Client: The target is a phosphatidylethanolamine-binding protein from Pseudomonadota: MVHRDGEPTMTFRPALMAALLLAASPAEAFELHSPDFTEKSPIPTRNVFSGFGCTGGNQSPALSWSAPPAGTRSFAITIYDPDAPTGSGWWHWVVFNLPADTRGLPAGAGDGAKPKLPAGAVQSRTDYGTPGYGGPCPPQGDEPHRYVVTVHALKVDSLSLPPEPSAAMVGFNLNAASLGKASLTARYGR

The starting design is a 66-residue minibinder: QPSEEELEELREFVEEVIEYYDKNNMDEATALRFARALLRSQGFSPELQRLGVEAVEEYLEEKRRQ

Co-folded model of the target and the binder:
Amino acid sequence: MVHRDGEPTMTFRPALMAALLLAASPAEAFELHSPDFTEKSPIPTRNVFSGFGCTGGNQSPALSWSAPPAGTRSFAITIYDPDAPTGSGWWHWVVFNLPADTRGLPAGAGDGAKPKLPAGAVQSRTDYGTPGYGGPCPPQGDEPHRYVVTVHALKVDSLSLPPEPSAAMVGFNLNAASLGKASLTARYGR
Amino acid sequence: QPSEEELEELREFVEEVIEYYDKNNMDEATALRFARALLRSQGFSPELQRLGVEAVEEYLEEKRRQ
Repeated sequence: MVHRDGEPTMTFRPALMAALLLAASPAEAFELHSPDFTEKSPIPTRNVFSGFGCTGGNQSPALSWSAPPAGTRSFAITIYDPDAPTGSGWWHWVVFNLPADTRGLPAGAGDGAKPKLPAGAVQSRTDYGTPGYGGPCPPQGDEPHRYVVTVHALKVDSLSLPPEPSAAMVGFNLNAASLGKASLTARYGR
Repeated sequence: QPSEEELEELREFVEEVIEYYDKNNMDEATALRFARALLRSQGFSPELQRLGVEAVEEYLEEKRRQ
């Protein structure tokens, strides 16, 4: 007496192959650009700090970005000098709660008194001790300092922070909420 | 021992720090942290940093008495 159960063939359907093809499309890279902060030229005088021996215009750079990660709910912008000889660098600009449809900021958006930011955006206190953009002012004779501009794509609508959070506290919360970031590095020396 | 030239440079810098503090209506704790960080960031010696912070502290105390 011979009984053979016909084993259904393990066939990989053409539909599975079609699903794999749909997964092969790479997303565009999340990119940050500025006409003011470029990697090939020193930061212009209009963006340099006004005070403490620096005679710049203290204007925040124009910024634009493209192709943020899917699921982005808000953005933040940071500008950080890791070369400042303080033991902890120098935070020049910290902005958060930029709406999810934001794709750039105009030159001068970071003015402490008259900001040009979307509704709901918040400027944190910087290492200059006040909210708003404070430009480069490295010591004379130093090798040009790096000024790292970062746009952070966040998975939350807003950060809930105390009224005057330190730039470091904002940075910790940005990392916790980050879906991704794009950066550029500009340089300035005097 | 700092030179007279170094002390004069520090005094002028401290006066600018004080003007910045007053213009921006900073609280005293923030002003002291800013002064210390800025003096360090600009490469003043540790002795000049201490003298500069002390000068800012004295200004803040004097302002409170007014």

Where do they meet?

Consultant: Two binder helices cover a site made mostly of loops. The target offers aromatic side chains at Phe52, Trp90 and Tyr128, along with exposed backbone and the charged Arg125, Glu164 and Arg190. All structures and binding outcomes here are computational estimates, and none has been measured. Each round is compared with the parent, the best design up to that point.

Client: The first round is E16I+L38I. What do those residues touch, and what happens?

Consultant: Glu16, in helix 1, lies against target Phe52 and hydrogen-bonds to its backbone. Leu38, in helix 2, meets target Phe52 and Trp90. Predicted affinity falls sharply, and the variant cannot be placed reliably on the target. Isoleucine cannot make that side-chain hydrogen bond and branches differently from leucine, so either change could be responsible.

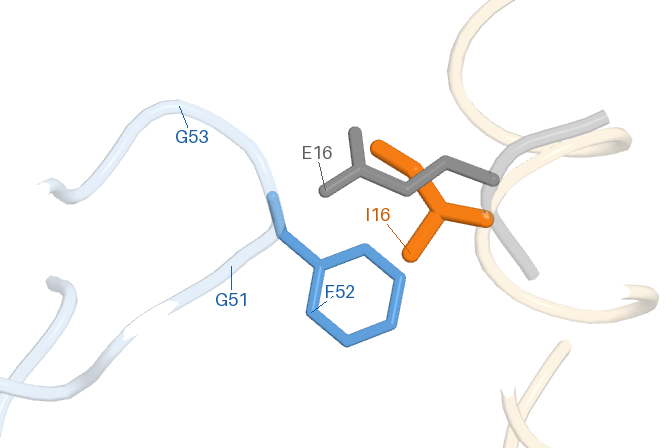
E16I, with the variant laid onto the parent's pose, shows the old side chain in gray, the new in orange, and target Gly51, Phe52 and Gly53 in blue. In every panel, a dashed line is a polar contact in that particular model; a bond that most other predictions lack is treated as absent in the text.

Client: What about Y20F, in helix 1?

Consultant: Tyr20 rests against target Phe52 and Tyr128, hydrogen-bonding to the Tyr128 backbone and to Thr130. The change is expected to reduce affinity. Phenylalanine touches target Phe49, Phe52, Tyr128 and Thr130 but forms neither bond, which suggests that ring contact cannot make up for the hydroxyl.

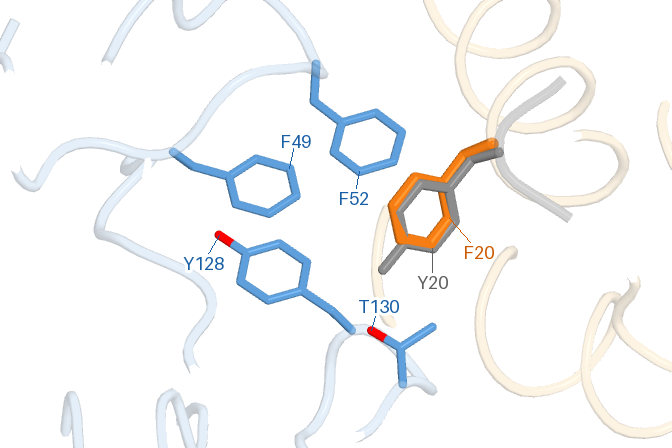
Y20F is shown with target Phe49, Phe52, Tyr128 and Thr130.

Client: And L38A, where the leucine spans target Phe52 and Trp90?

Consultant: Predicted affinity decreases. Alanine only grazes Trp90, and binder Gln42 loses its hydrogen bond to the target's Cys137 backbone. A methyl group is probably too small to fill the space between those rings.

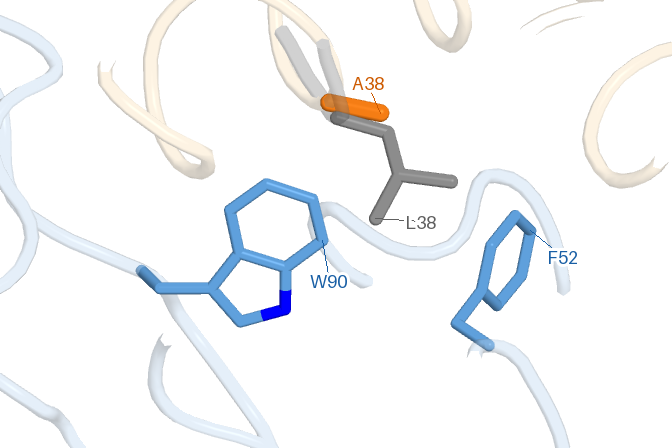
L38A is shown with target Phe52 and Trp90.

Client: How does F34W fare?

Consultant: Phe34, in helix 2, sits among target Phe52, Trp90 and Tyr128. Tryptophan is predicted to destabilize the complex severely. No dependable binding arrangement emerges, so crowding by the larger ring is only a plausible guess.

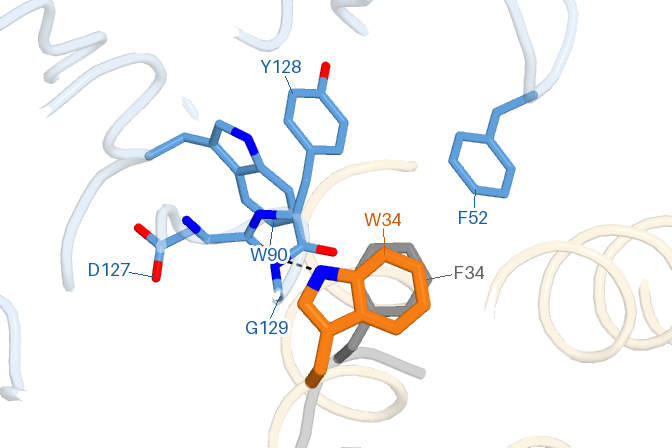
F34W appears with target Phe52, Trp90, Asp127, Tyr128 and Gly129.

Client: What does F34I do among those same aromatics?

Consultant: Predicted affinity is essentially unchanged, and the parent stays. Isoleucine meets target Tyr128 and Gly129, while binder Leu38 reaches Tyr128 and binder Arg33 gains a salt bridge to target Glu164. These gains may offset the lost ring contacts, so an aromatic residue seems unnecessary here.

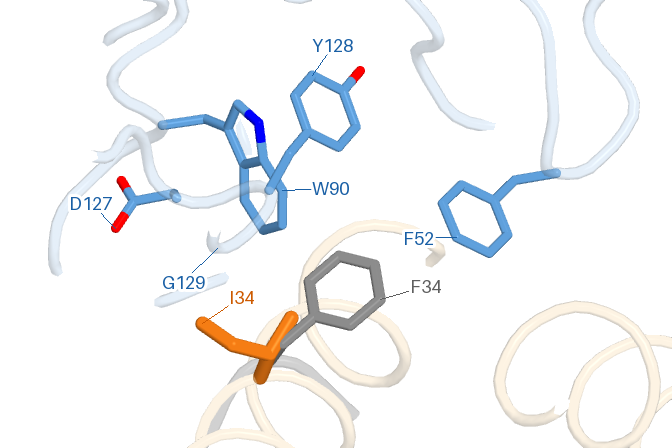
F34I appears with target Phe52, Trp90, Asp127, Tyr128 and Gly129.

Client: What happens with N24D?

Consultant: Asn24, late in helix 1, leans on target Thr130. Predicted affinity falls. Aspartate keeps that contact, while binder Phe34 trades target Phe52 for Asp127 and Gly129. The contacts give no clear cause, though partly shielding a new charge from water could be costly.

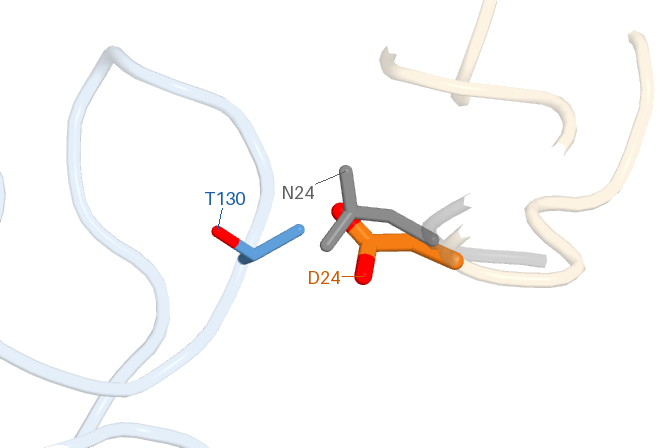
N24D is shown beside target Thr130.

Client: And Q42R, at the end of helix 2?

Consultant: Gln42 hydrogen-bonds to the target's Cys137 backbone and to Arg190. The change is expected to reduce affinity greatly. Arginine bonds to the backbone of target Phe52 instead and brings positive charge near Arg190, while binder Tyr20 loses its packing with target Tyr128 and its bond to Thr130. Repulsion and the lost bonds probably unsettle the wider interface.

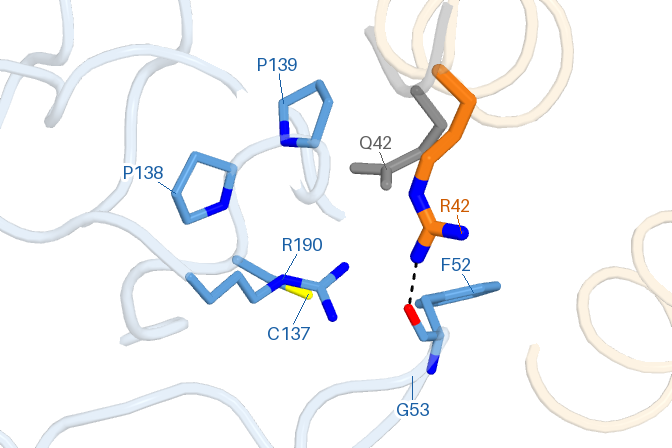
Q42R is shown with target Phe52, Gly53, Cys137, Pro138, Pro139 and Arg190.

Client: What about Y21A?

Consultant: Tyr21, in helix 1, has no consistent contact with the target. Predicted affinity rises, and this variant becomes the parent. Alanine makes no lasting contact either, while binder Thr30 and Phe34 lose touch with target Gly129 and Trp90, respectively. The contacts do not explain the gain, although the helices may settle together differently.

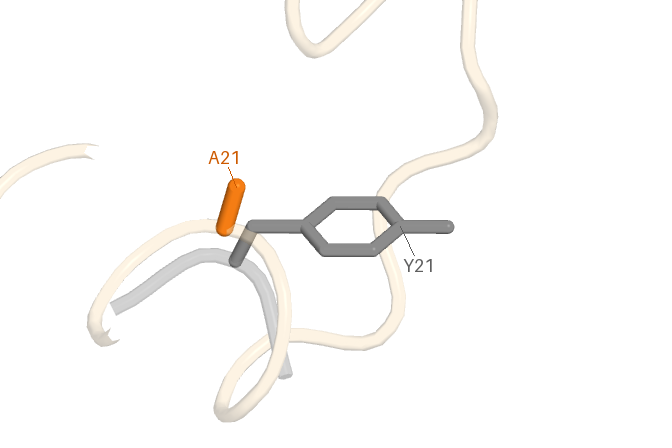
Y21A is shown with no target residue close enough to draw.

Client: On that parent, what does V17L+N24D do?

Consultant: In helix 1, Val17 contacts target Phe52 and Asn24 contacts target Thr130. The pair is predicted to destabilize the complex. Aspartate still meets Thr130, but leucine only brushes Phe52 despite being longer. Since N24D alone is unfavorable on the earlier parent, the leucine's share is uncertain.

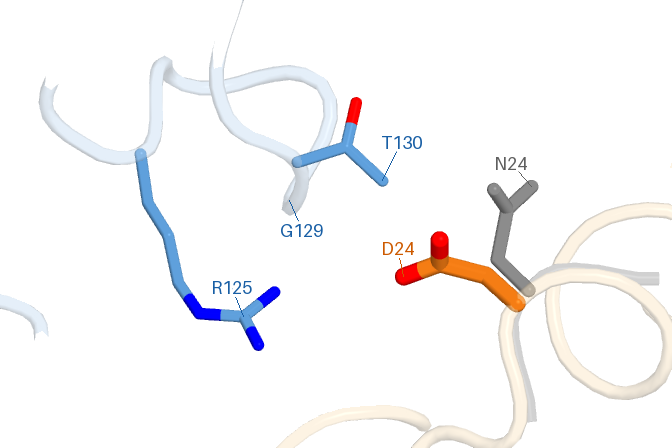
N24D, from V17L+N24D, appears with target Arg125, Gly129 and Thr130.

Client: How about T30S+R40E, both in helix 2?

Consultant: In this parent, Thr30 has no persistent target partner, while Arg40 lies against target Thr86 and hydrogen-bonds to its backbone. Together the changes are expected to enhance affinity, and both carry forward. Ser30 lightly touches target Glu164, and Glu40 stays against Thr86 without the bond. A less positive binder may suit a site containing Arg125 and Arg190, but neither change can be credited alone.

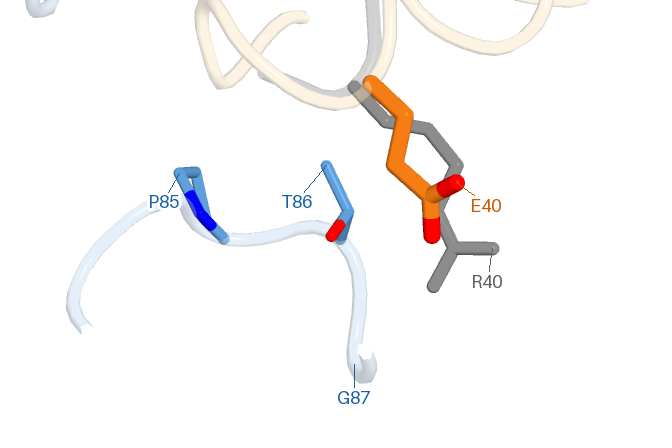
R40E, from T30S+R40E, appears with target Pro85, Thr86 and Gly87.

Client: What does V17F do, with the valine still against target Phe52?

Consultant: Predicted affinity decreases steeply. The new ring makes only glancing contact with Phe52, and gains elsewhere, including binder Tyr20's bond to target Thr130, do not compensate. Leucine also meets Phe52 poorly, so the space may best fit a compact side chain.

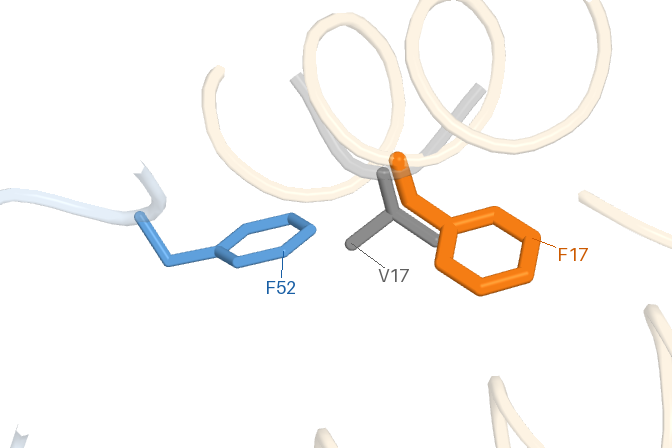
V17F is shown beside target Phe52.

Client: And G43F, in the loop after helix 2?

Consultant: Gly43 just skims target Pro85 and Pro139. This change is predicted to destabilize the complex strongly. Phenylalanine makes fuller contact with both prolines and reaches target Asp142, so added contact is no guarantee of improvement. A rigid ring may strain the loop or shield the aspartate from water.

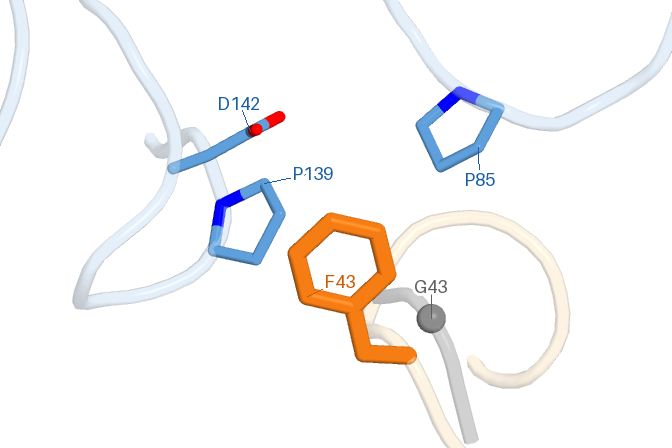
G43F is shown with target Pro85, Pro139 and Asp142.

Client: What comes of F34V?

Consultant: Phe34 now touches target Phe52 and Tyr128. Predicted affinity increases, and valine joins the parent. It contacts only Tyr128, but binder Leu38 also reaches that ring, and binder Tyr20 regains its bond to target Thr130. A smaller residue may let its neighbors seat better. That fits tryptophan's poor showing and isoleucine's neutral one, although those come from an earlier parent.

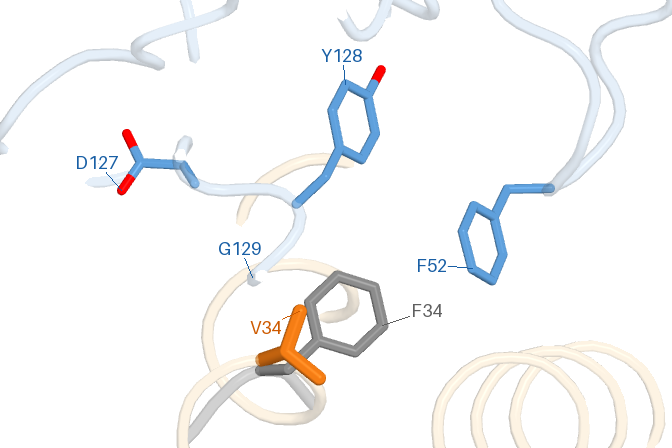
F34V appears with target Phe52, Asp127, Tyr128 and Gly129.

Client: What about G43L, where glycine skims the two target prolines?

Consultant: Predicted affinity holds about level, so glycine stays. Leucine rests against target Pro85 and Pro139, and binder Glu16 regains its bond to the target's Phe52 backbone. Glycine therefore seems replaceable, and phenylalanine's penalty more likely reflects its shape or its approach to target Asp142.

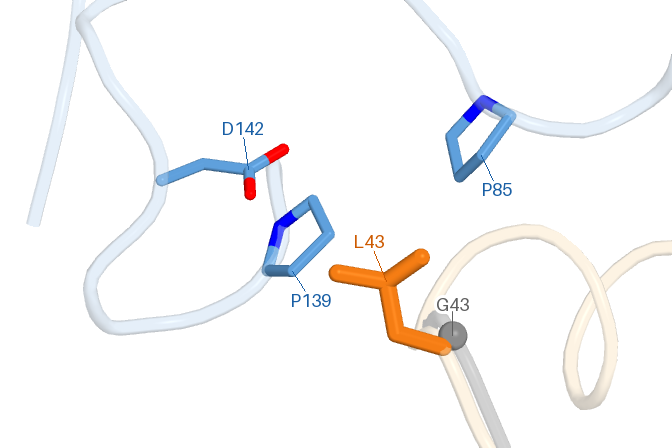
G43L is shown with target Pro85, Pro139 and Asp142.

Client: And E16N+S30Y?

Consultant: Glu16 lies against target Phe52, and Ser30 grazes target Glu164. Predicted affinity falls a long way, and no trustworthy placement is found. Asparagine may be too short to cover Phe52, or tyrosine too bulky for its position, but this round cannot separate them.

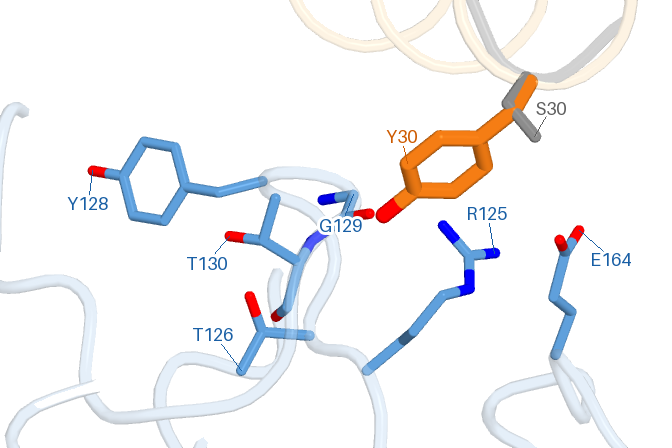
S30Y, with the variant laid onto the parent's pose, appears with target Arg125, Thr126, Tyr128, Gly129, Thr130 and Glu164.

Client: Which design comes out best overall?

Consultant: The one carrying Y21A+T30S+F34V+R40E: QPSEEELEELREFVEEVIEYADKNNMDEASALRVARALLESQGFSPELQRLGVEAVEEYLEEKRRQ

Its predicted affinity is far above the starting design's, and its interface is modelled with confidence.

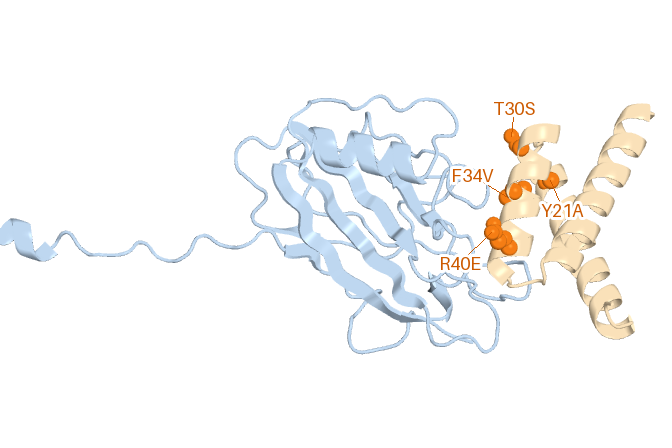
The whole final complex shows the target in pale blue and the binder in pale orange, with side chains that differ from the start as orange spheres.

Client: So what does this target want from a binder?

Consultant: The predictions favor well-fitted cover for its aromatic residues. Binder Phe13, Glu16 and Tyr20 gather around target Phe52, while binder Ala37 and Ser41 meet target Trp90. Position 38 favors leucine, long enough to span both rings and reach target Tyr128, and position 34 favors a compact valine against Tyr128.

They also favor neutral hydrogen-bonding groups: binder Tyr20 for the target's Tyr128 backbone and Thr130, and binder Gln42 for the target's Cys137 backbone and Arg190. Elsewhere on the binder, they support keeping Val17 and Asn24, using Ala21, and taking Ser30 and Glu40 together.

They argue against large rings at binder positions 17 and 43, tryptophan at 34, alanine at 38, aspartate at 24, arginine at 42, and removing the Tyr20 hydroxyl. In these models, side chains that fit the space and preserve the hydrogen bonds count for more than added bulk.